The target is an adhesin biosynthesis transcription regulatory family protein from Escherichia coli.

Target sequence: MKLIIWFGDSQLNQSKVNIGSLFPGCVLEKHFWLLIEFSGMHSEKVINALREHLVSGHCRKDVCEKYNVSQGYFSSALIRIQRLSQLISNMVCYYIPSGTESTEKMQ

Starting nanobody, numbered sequentially along the chain: QVQLQESGGGLVQPGGSLRLSCAASGFTSSIVFMRWYRQAPGEEREFVAFIGSLAGTTNYADSVKGRFTISRDNGKNTLYLQMNSLKPEDTAVYFCVARGEREGSSWGQGTQVTVSS

Structure prediction before any mutation:
Amino acid sequence: MKLIIWFGDSQLNQSKVNIGSLFPGCVLEKHFWLLIEFSGMHSEKVINALREHLVSGHCRKDVCEKYNVSQGYFSSALIRIQRLSQLISNMVCYYIPSGTESTEKMQ
Amino acid sequence: QVQLQESGGGLVQPGGSLRLSCAASGFTSSIVFMRWYRQAPGEEREFVAFIGSLAGTTNYADSVKGRFTISRDNGKNTLYLQMNSLKPEDTAVYFCVARGEREGSSWGQGTQVTVSS
Repeated sequence: MKLIIWFGDSQLNQSKVNIGSLFPGCVLEKHFWLLIEFSGMHSEKVINALREHLVSGHCRKDVCEKYNVSQGYFSSALIRIQRLSQLISNMVCYYIPSGTESTEKMQ
Repeated sequence: QVQLQESGGGLVQPGGSLRLSCAASGFTSSIVFMRWYRQAPGEEREFVAFIGSLAGTTNYADSVKGRFTISRDNGKNTLYLQMNSLKPEDTAVYFCVARGEREGSSWGQGTQVTVSS
């Protein structure tokens, strides 16, 4: 009984903190390009800067200088793609059942 | 080496239709999206349409929404632009653009579309 209630509360709290966050250098290539596709971004300069920051881990100052993107514009673009990632992360539970502990390995 | 080859341009009367094609080859990484741009004489290049390779998301410039349809043949890296209800202001050189994951964007040489009576 208490376990069932605890899982319900835990699931709600965990979705707020979670895996939708994008950390510099930690974003996989295909993941980045999916986010760009859904973001509607068109600027090659900011897309290149975001890629080198999120996929390759180069610091914000360096990528902005390299691609001639203002830090304000870069920050707005980064916030936009991070919010998109958070939205997608919050939707996952509606598409993928959480019952991954079922045992199908009966011999 | 990367090559983009447009075809299908020509002369057409107002209200007519054309279908542009673009064959992409020579990319060593995946193509992540493709676009059409156009440039009228004496003007800057303008965005026309976009298609993403991963999810097939499409976007259009407001001036062509409802008249133009972008599509691609996933197996062949061929991009299409179906242009219906053509107007004289659609007269331009149309360019195909493809973005490789790591190669950046590459441009075709363009194909002329002329809408005139």

All structures and binding outcomes described here were predicted by computer rather than measured.

## Step 1: Positions 54 and 56

L54→F/G56→P, both in CDR2, ranked better and became the baseline. L54 had rested against target W33 and L34; the larger phenylalanine also reached target E37 and kept its backbone hydrogen bond to it. P56 lost glycine's backbone bond to E37, but binder S53 gained one. Broader packing or a stiffer loop may have helped, though the two were not separated.

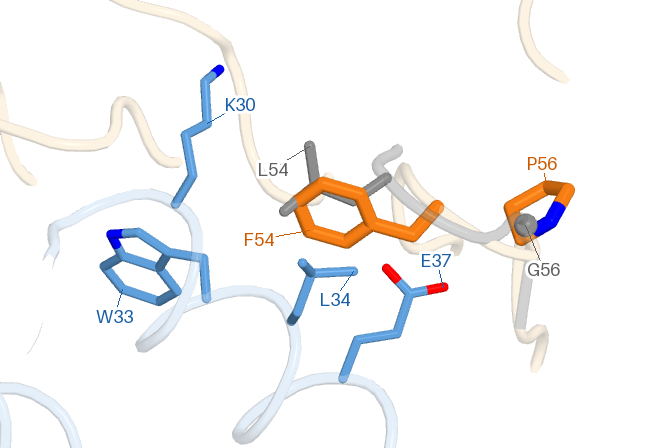
L54→F/G56→P near target K30, W33, L34 and E37, with old side chains gray, new ones orange and target residues blue. Here and below, any dashes link polar atoms that lie close in one sampled model; only those that persist from model to model count as bonds in the text.

## Step 2: Positions 33 and 99

F33→R/R99→Y ranked far worse. In the baseline, F33 in CDR1 lay against target E44, while R99 in CDR3 contacted target W33 and hydrogen-bonded to N48. The variant had no reliable docked structure, so its contacts could not explain the result.

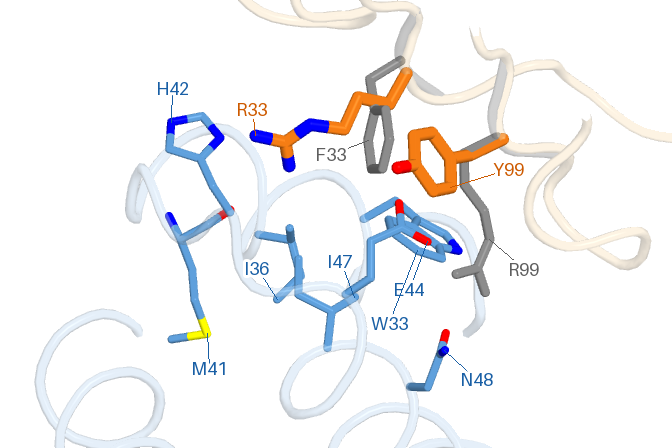
F33→R/R99→Y, overlaid on the baseline pose, near target W33, M41, E44 and N48.

## Step 3: Positions 33 and 57

Predicted binding was weaker with F33→R/T57→V. The new arginine leaned on target W33 and bonded to the backbone of M41. In CDR2, valine kept threonine's packing and backbone bond with target E37 but lacked the hydroxyl for a side-chain bond. Binder S105 also lost its bond to target E44. These polar losses may have outweighed the gains.

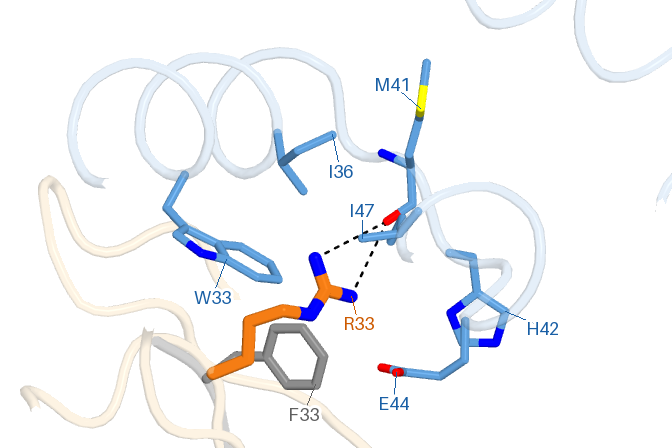
F33→R beside target W33, I36, M41 and E44.

## Step 4: Positions 57 and 99

T57→V/R99→Y was predicted to be severely damaging. It removed the hydroxyl that bonded to target E37 and the arginine that bonded to target N48. No dependable pose emerged, and neither mutation could be blamed individually.

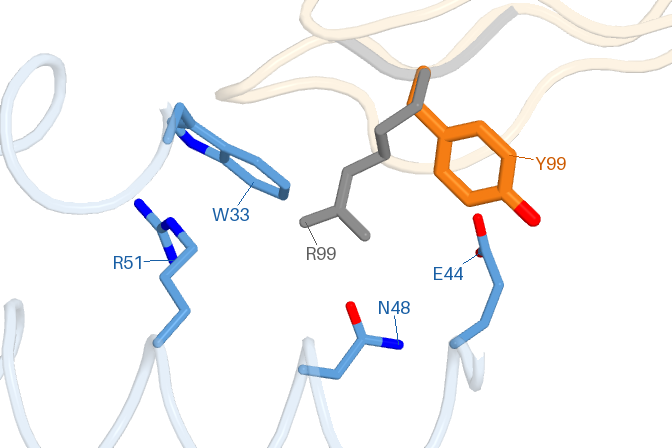
R99→Y, superimposed on the baseline pose, near target W33, E44, N48 and R51.

## Step 5: Positions 32 and 101

With V32→Y/E101→L, predicted affinity fell sharply. V32 in CDR1 had sat against target W33, and E101 in CDR3 had formed a salt bridge with target K30. Tyrosine may have been too bulky, and leucine cannot pair with a charge, but the binder's placement was too uncertain to confirm either idea.

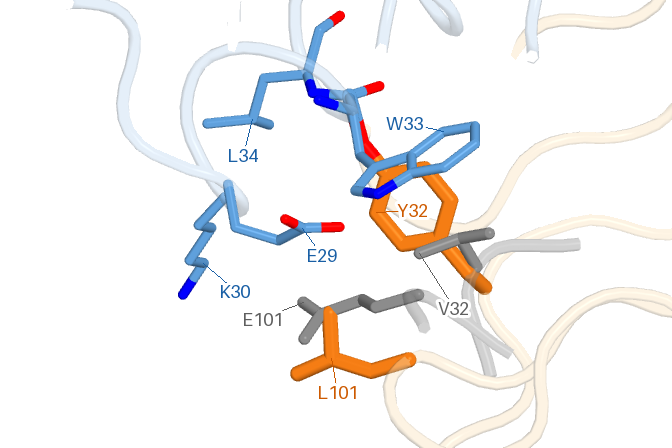
V32→Y/E101→L near target E29, K30, W33 and L34.

## Step 6: Positions 35 and 54

R35→H/F54→Y ranked worse. Tyrosine reproduced the contacts of F54. In CDR1, however, R35 had bonded to the backbone of target H42 and formed a salt bridge with E44, whereas the shorter histidine only grazed H42. Losing those bonds without replacement was a plausible cause, although a cost from tyrosine's hydroxyl was not excluded.

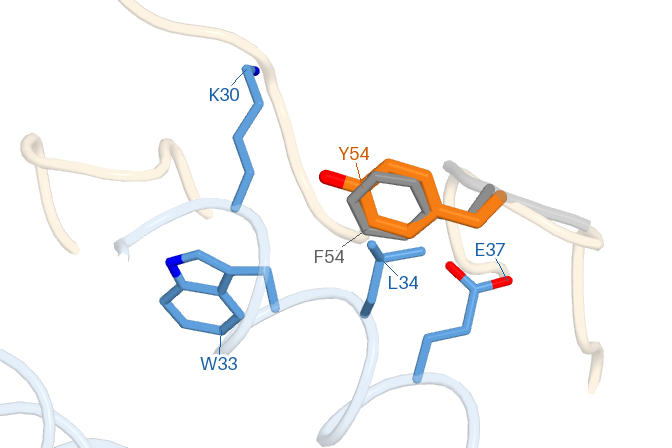
F54→Y beside target K30, W33, L34 and E37.

## Step 7: Positions 30 and 54

Predicted binding became much weaker with S30→D/F54→L. In CDR1, aspartate turned serine's hydrogen bond with target K30 into a salt bridge. Leucine touched target L34, E37 and F38 but no longer W33. The new charge pair did not ensure a better design, perhaps because aromatic packing on the tryptophan mattered more.

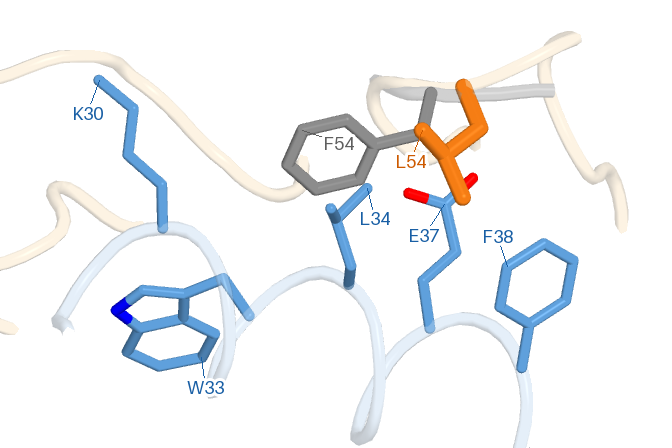
F54→L among target W33, L34, E37 and F38.

## Step 8: Positions 52 and 53

G52→Y/S53→H ranked far below the baseline. Binder G52 had only brushed target E37, and S53 had bonded to it through the backbone. Two rings may have crowded this close approach of CDR2, though no trustworthy pose was available to show it.

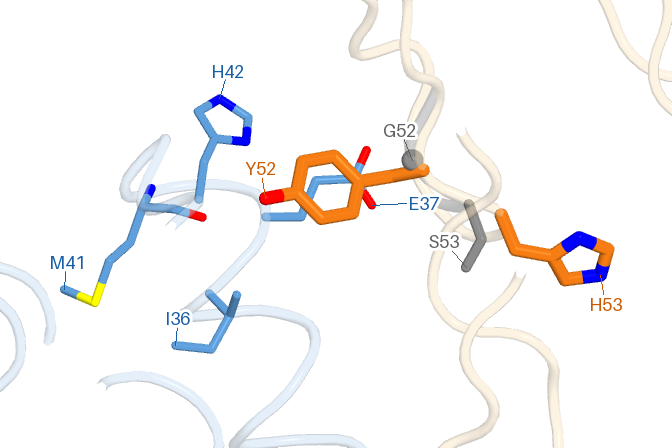
G52→Y/S53→H, placed on the baseline pose, near target I36, E37, M41 and H42.

## Step 9: Positions 32 and 105

V32→I/S105→R was predicted to be highly damaging. It enlarged the side chain against target W33 and replaced a CDR3 serine that hydrogen-bonded to target E44. Arginine could in principle pair with that glutamate, but the variant found no convincing placement, leaving the cause unresolved.

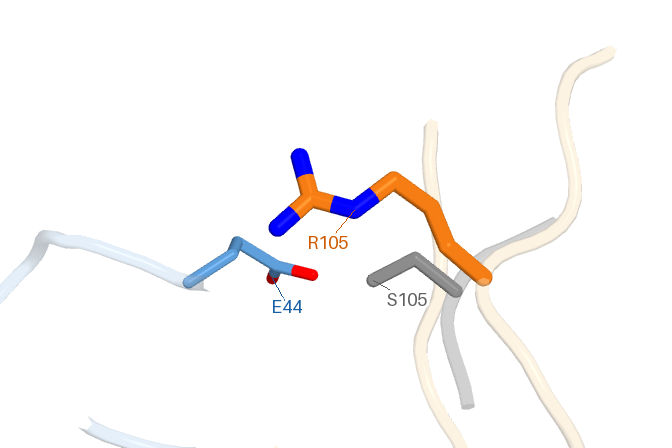
S105→R, overlaid on the baseline pose, beside target E44.

## Step 10: Positions 35 and 99

Predicted affinity rose with R35→S/R99→Y, which became the baseline. Serine made no lasting target contact. Instead, the binder's framework Y37 bonded to the backbone of target H42 and E44 and lay against E44. Y99 packed against target W33, E44 and I47, and removed a positive charge that had been close to target R51.

R99→Y had fared badly in steps 2 and 4, both with R35 present. Shrinking residue 35 may have made room for the two tyrosines, although those earlier variants also carried other mutations.

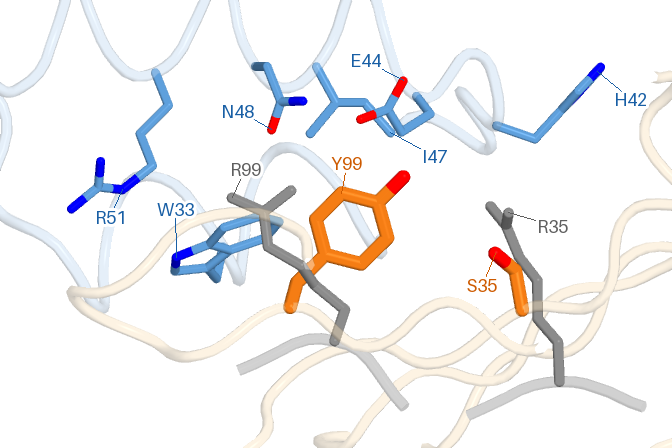
R35→S/R99→Y near target W33, H42, E44, I47 and R51.

## Step 11: Position 57

T57→V alone ranked far worse. Valine retained the packing and backbone bond with target E37, so local contacts explained little. Farther away, binder Y37 and Y99 lost their contacts with target E44, and Y99 picked up N48. Since valine matches threonine's shape, the hydroxyl probably helped seat the binder, which may also have counted in steps 3 and 4.

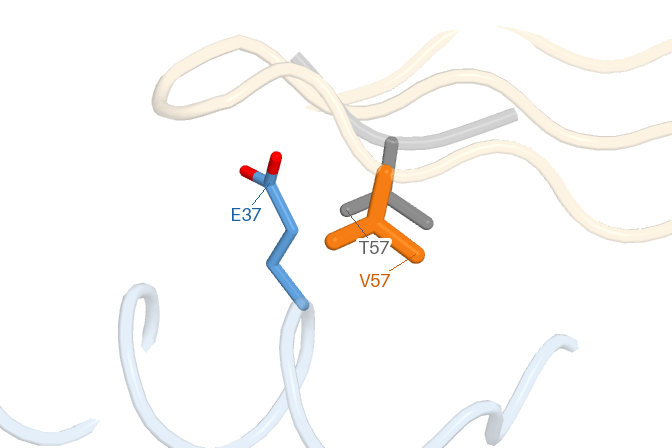
T57→V beside target E37.

## Step 12: Positions 52 and 57

G52→D/T57→I caused a steep fall in predicted affinity. Both binder positions had adjoined target E37. Aspartate brought a like charge toward that glutamate, and isoleucine again removed the hydroxyl. Either could have been costly, but the pose was too uncertain to tell.

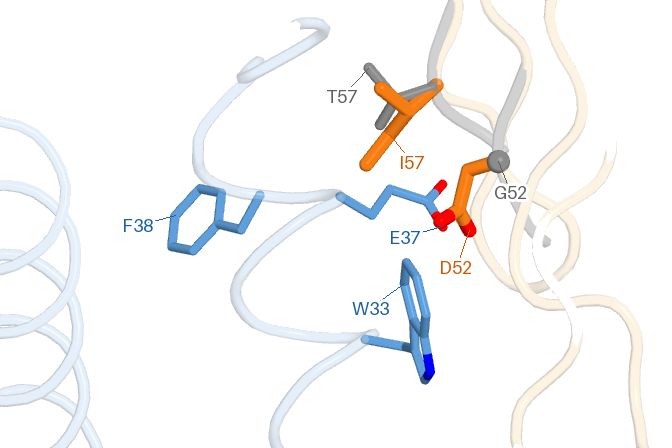
G52→D/T57→I, superimposed on the baseline pose, near target W33, E37 and F38.

## Step 13: Positions 53 and 54

Predicted binding was far weaker with S53→G/F54→G, and no reliable complex was obtained. Both residues had made backbone bonds to target E37. Glycines could still do so, but they removed the ring that covered target W33 and L34 and probably loosened CDR2.

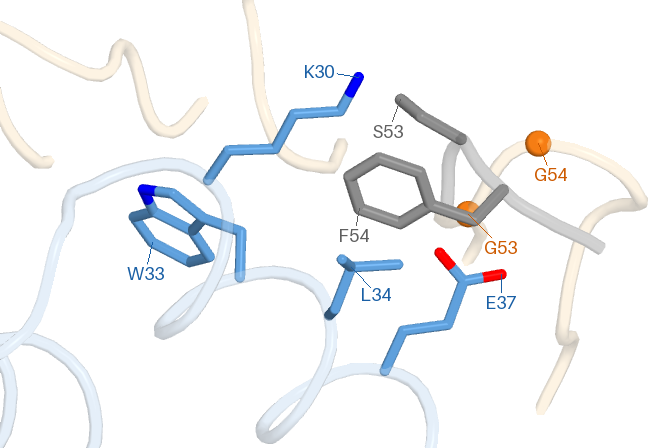
S53→G/F54→G, placed on the baseline pose, near target K30, W33, L34 and E37.

## Step 14: Position 33

F33→R alone was predicted to be advantageous and was carried forward. Phenylalanine had rested on target W33 in this baseline; arginine instead hydrogen-bonded to the backbone of target I36 and M41. Its long side chain, rich in hydrogen-bond donors, seemed well suited to carbonyls where a helix gives way to a loop. In steps 2 and 3, the accompanying mutations or the nearby binder R35 may have masked this benefit.

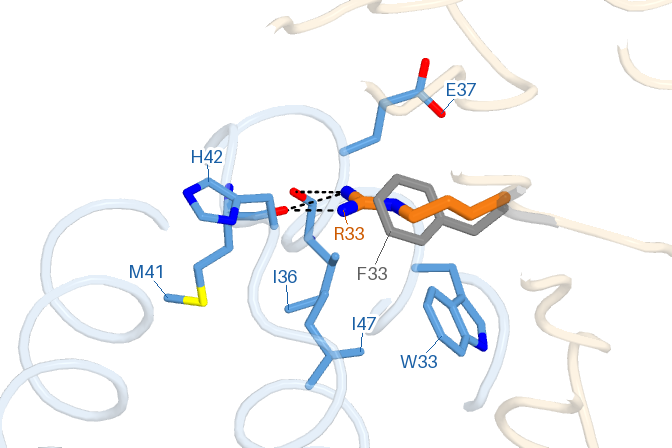
F33→R near target W33, I36, M41 and H42.

## Step 15: Position 101

E101→D ranked worse. Glutamate had packed against target E29 and W33 and made a backbone hydrogen bond with W33. Aspartate, one carbon shorter, scarcely reached either residue. With the charge unchanged, the loss suggested that length mattered here.

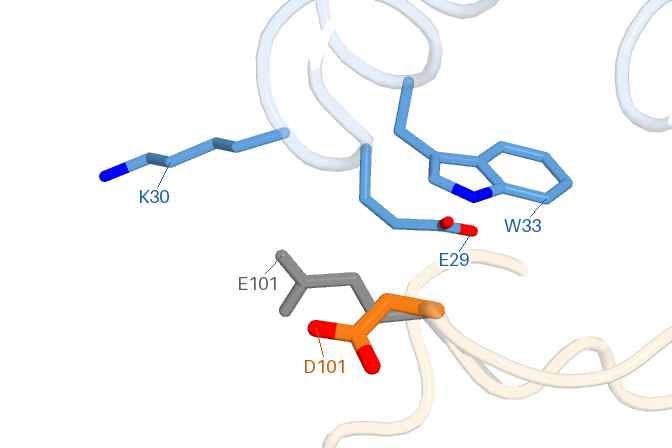
E101→D near target E29, K30 and W33.

## Step 16: Positions 97 and 99

V97→R/Y99→D was predicted to be strongly damaging. In CDR3, valine had hardly met target E44, and arginine formed a salt bridge with it. Aspartate, however, kept only target W33 from tyrosine's contacts, losing E44 and I47. Binder Y37 and E101 each lost a hydrogen bond too. The salt bridge apparently could not repay the lost packing, though neither mutation was tested alone.

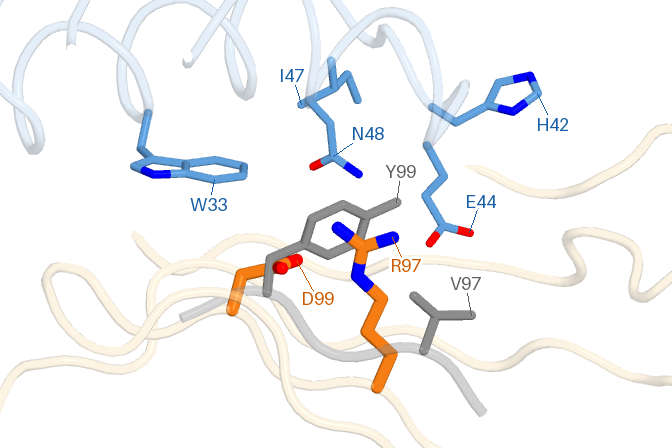
V97→R/Y99→D near target W33, H42, E44 and I47.

## The resulting design

The best design came from step 14 and carried F33→R/R35→S/L54→F/G56→P/R99→Y. It ranked far better than the starting nanobody, and its interface was predicted with confidence.

Final sequence: QVQLQESGGGLVQPGGSLRLSCAASGFTSSIVRMSWYRQAPGEEREFVAFIGSFAPTTNYADSVKGRFTISRDNGKNTLYLQMNSLKPEDTAVYFCVAYGEREGSSWGQGTQVTVSS

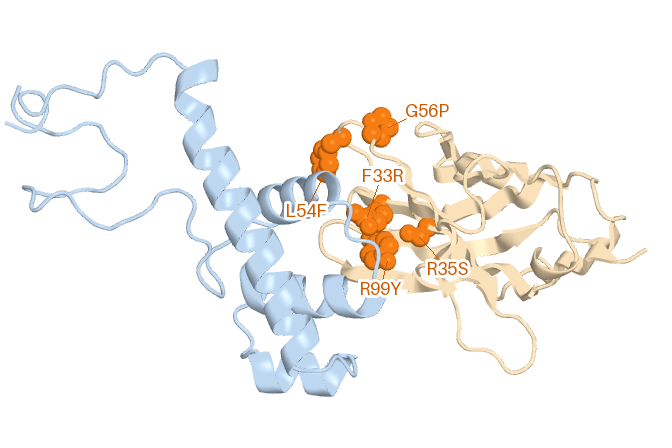
The final complex, with the target pale blue, the binder pale orange and side chains that differ from the start shown as orange spheres.

## What the predictions favored

The predictions favored surrounding target W33 with a compact valine at binder position 32, aromatic rings at 54 and 99, and a full-length glutamate at 101. Binder F54 also covered target K30 and L34, while Y99 reached I47.

Target E37 was held by backbone bonds from binder S53, F54, A55 and T57, with threonine preferred at 57. Binder R33 served the backbone of target I36 and M41. Target H42 and E44 were met by binder Y37, with serine at 35 accompanying Y99; binder F47 and F50 also packed on H42, and S105 and W107 bonded to E44.

The predictions argued against purely hydrophobic residues at binder position 57 and a shorter acid at 101. From paired mutations, they also cautioned against enlarging 32, 52, 53 or 105, and against giving up the rings at 54 and 99, even where a salt bridge was gained.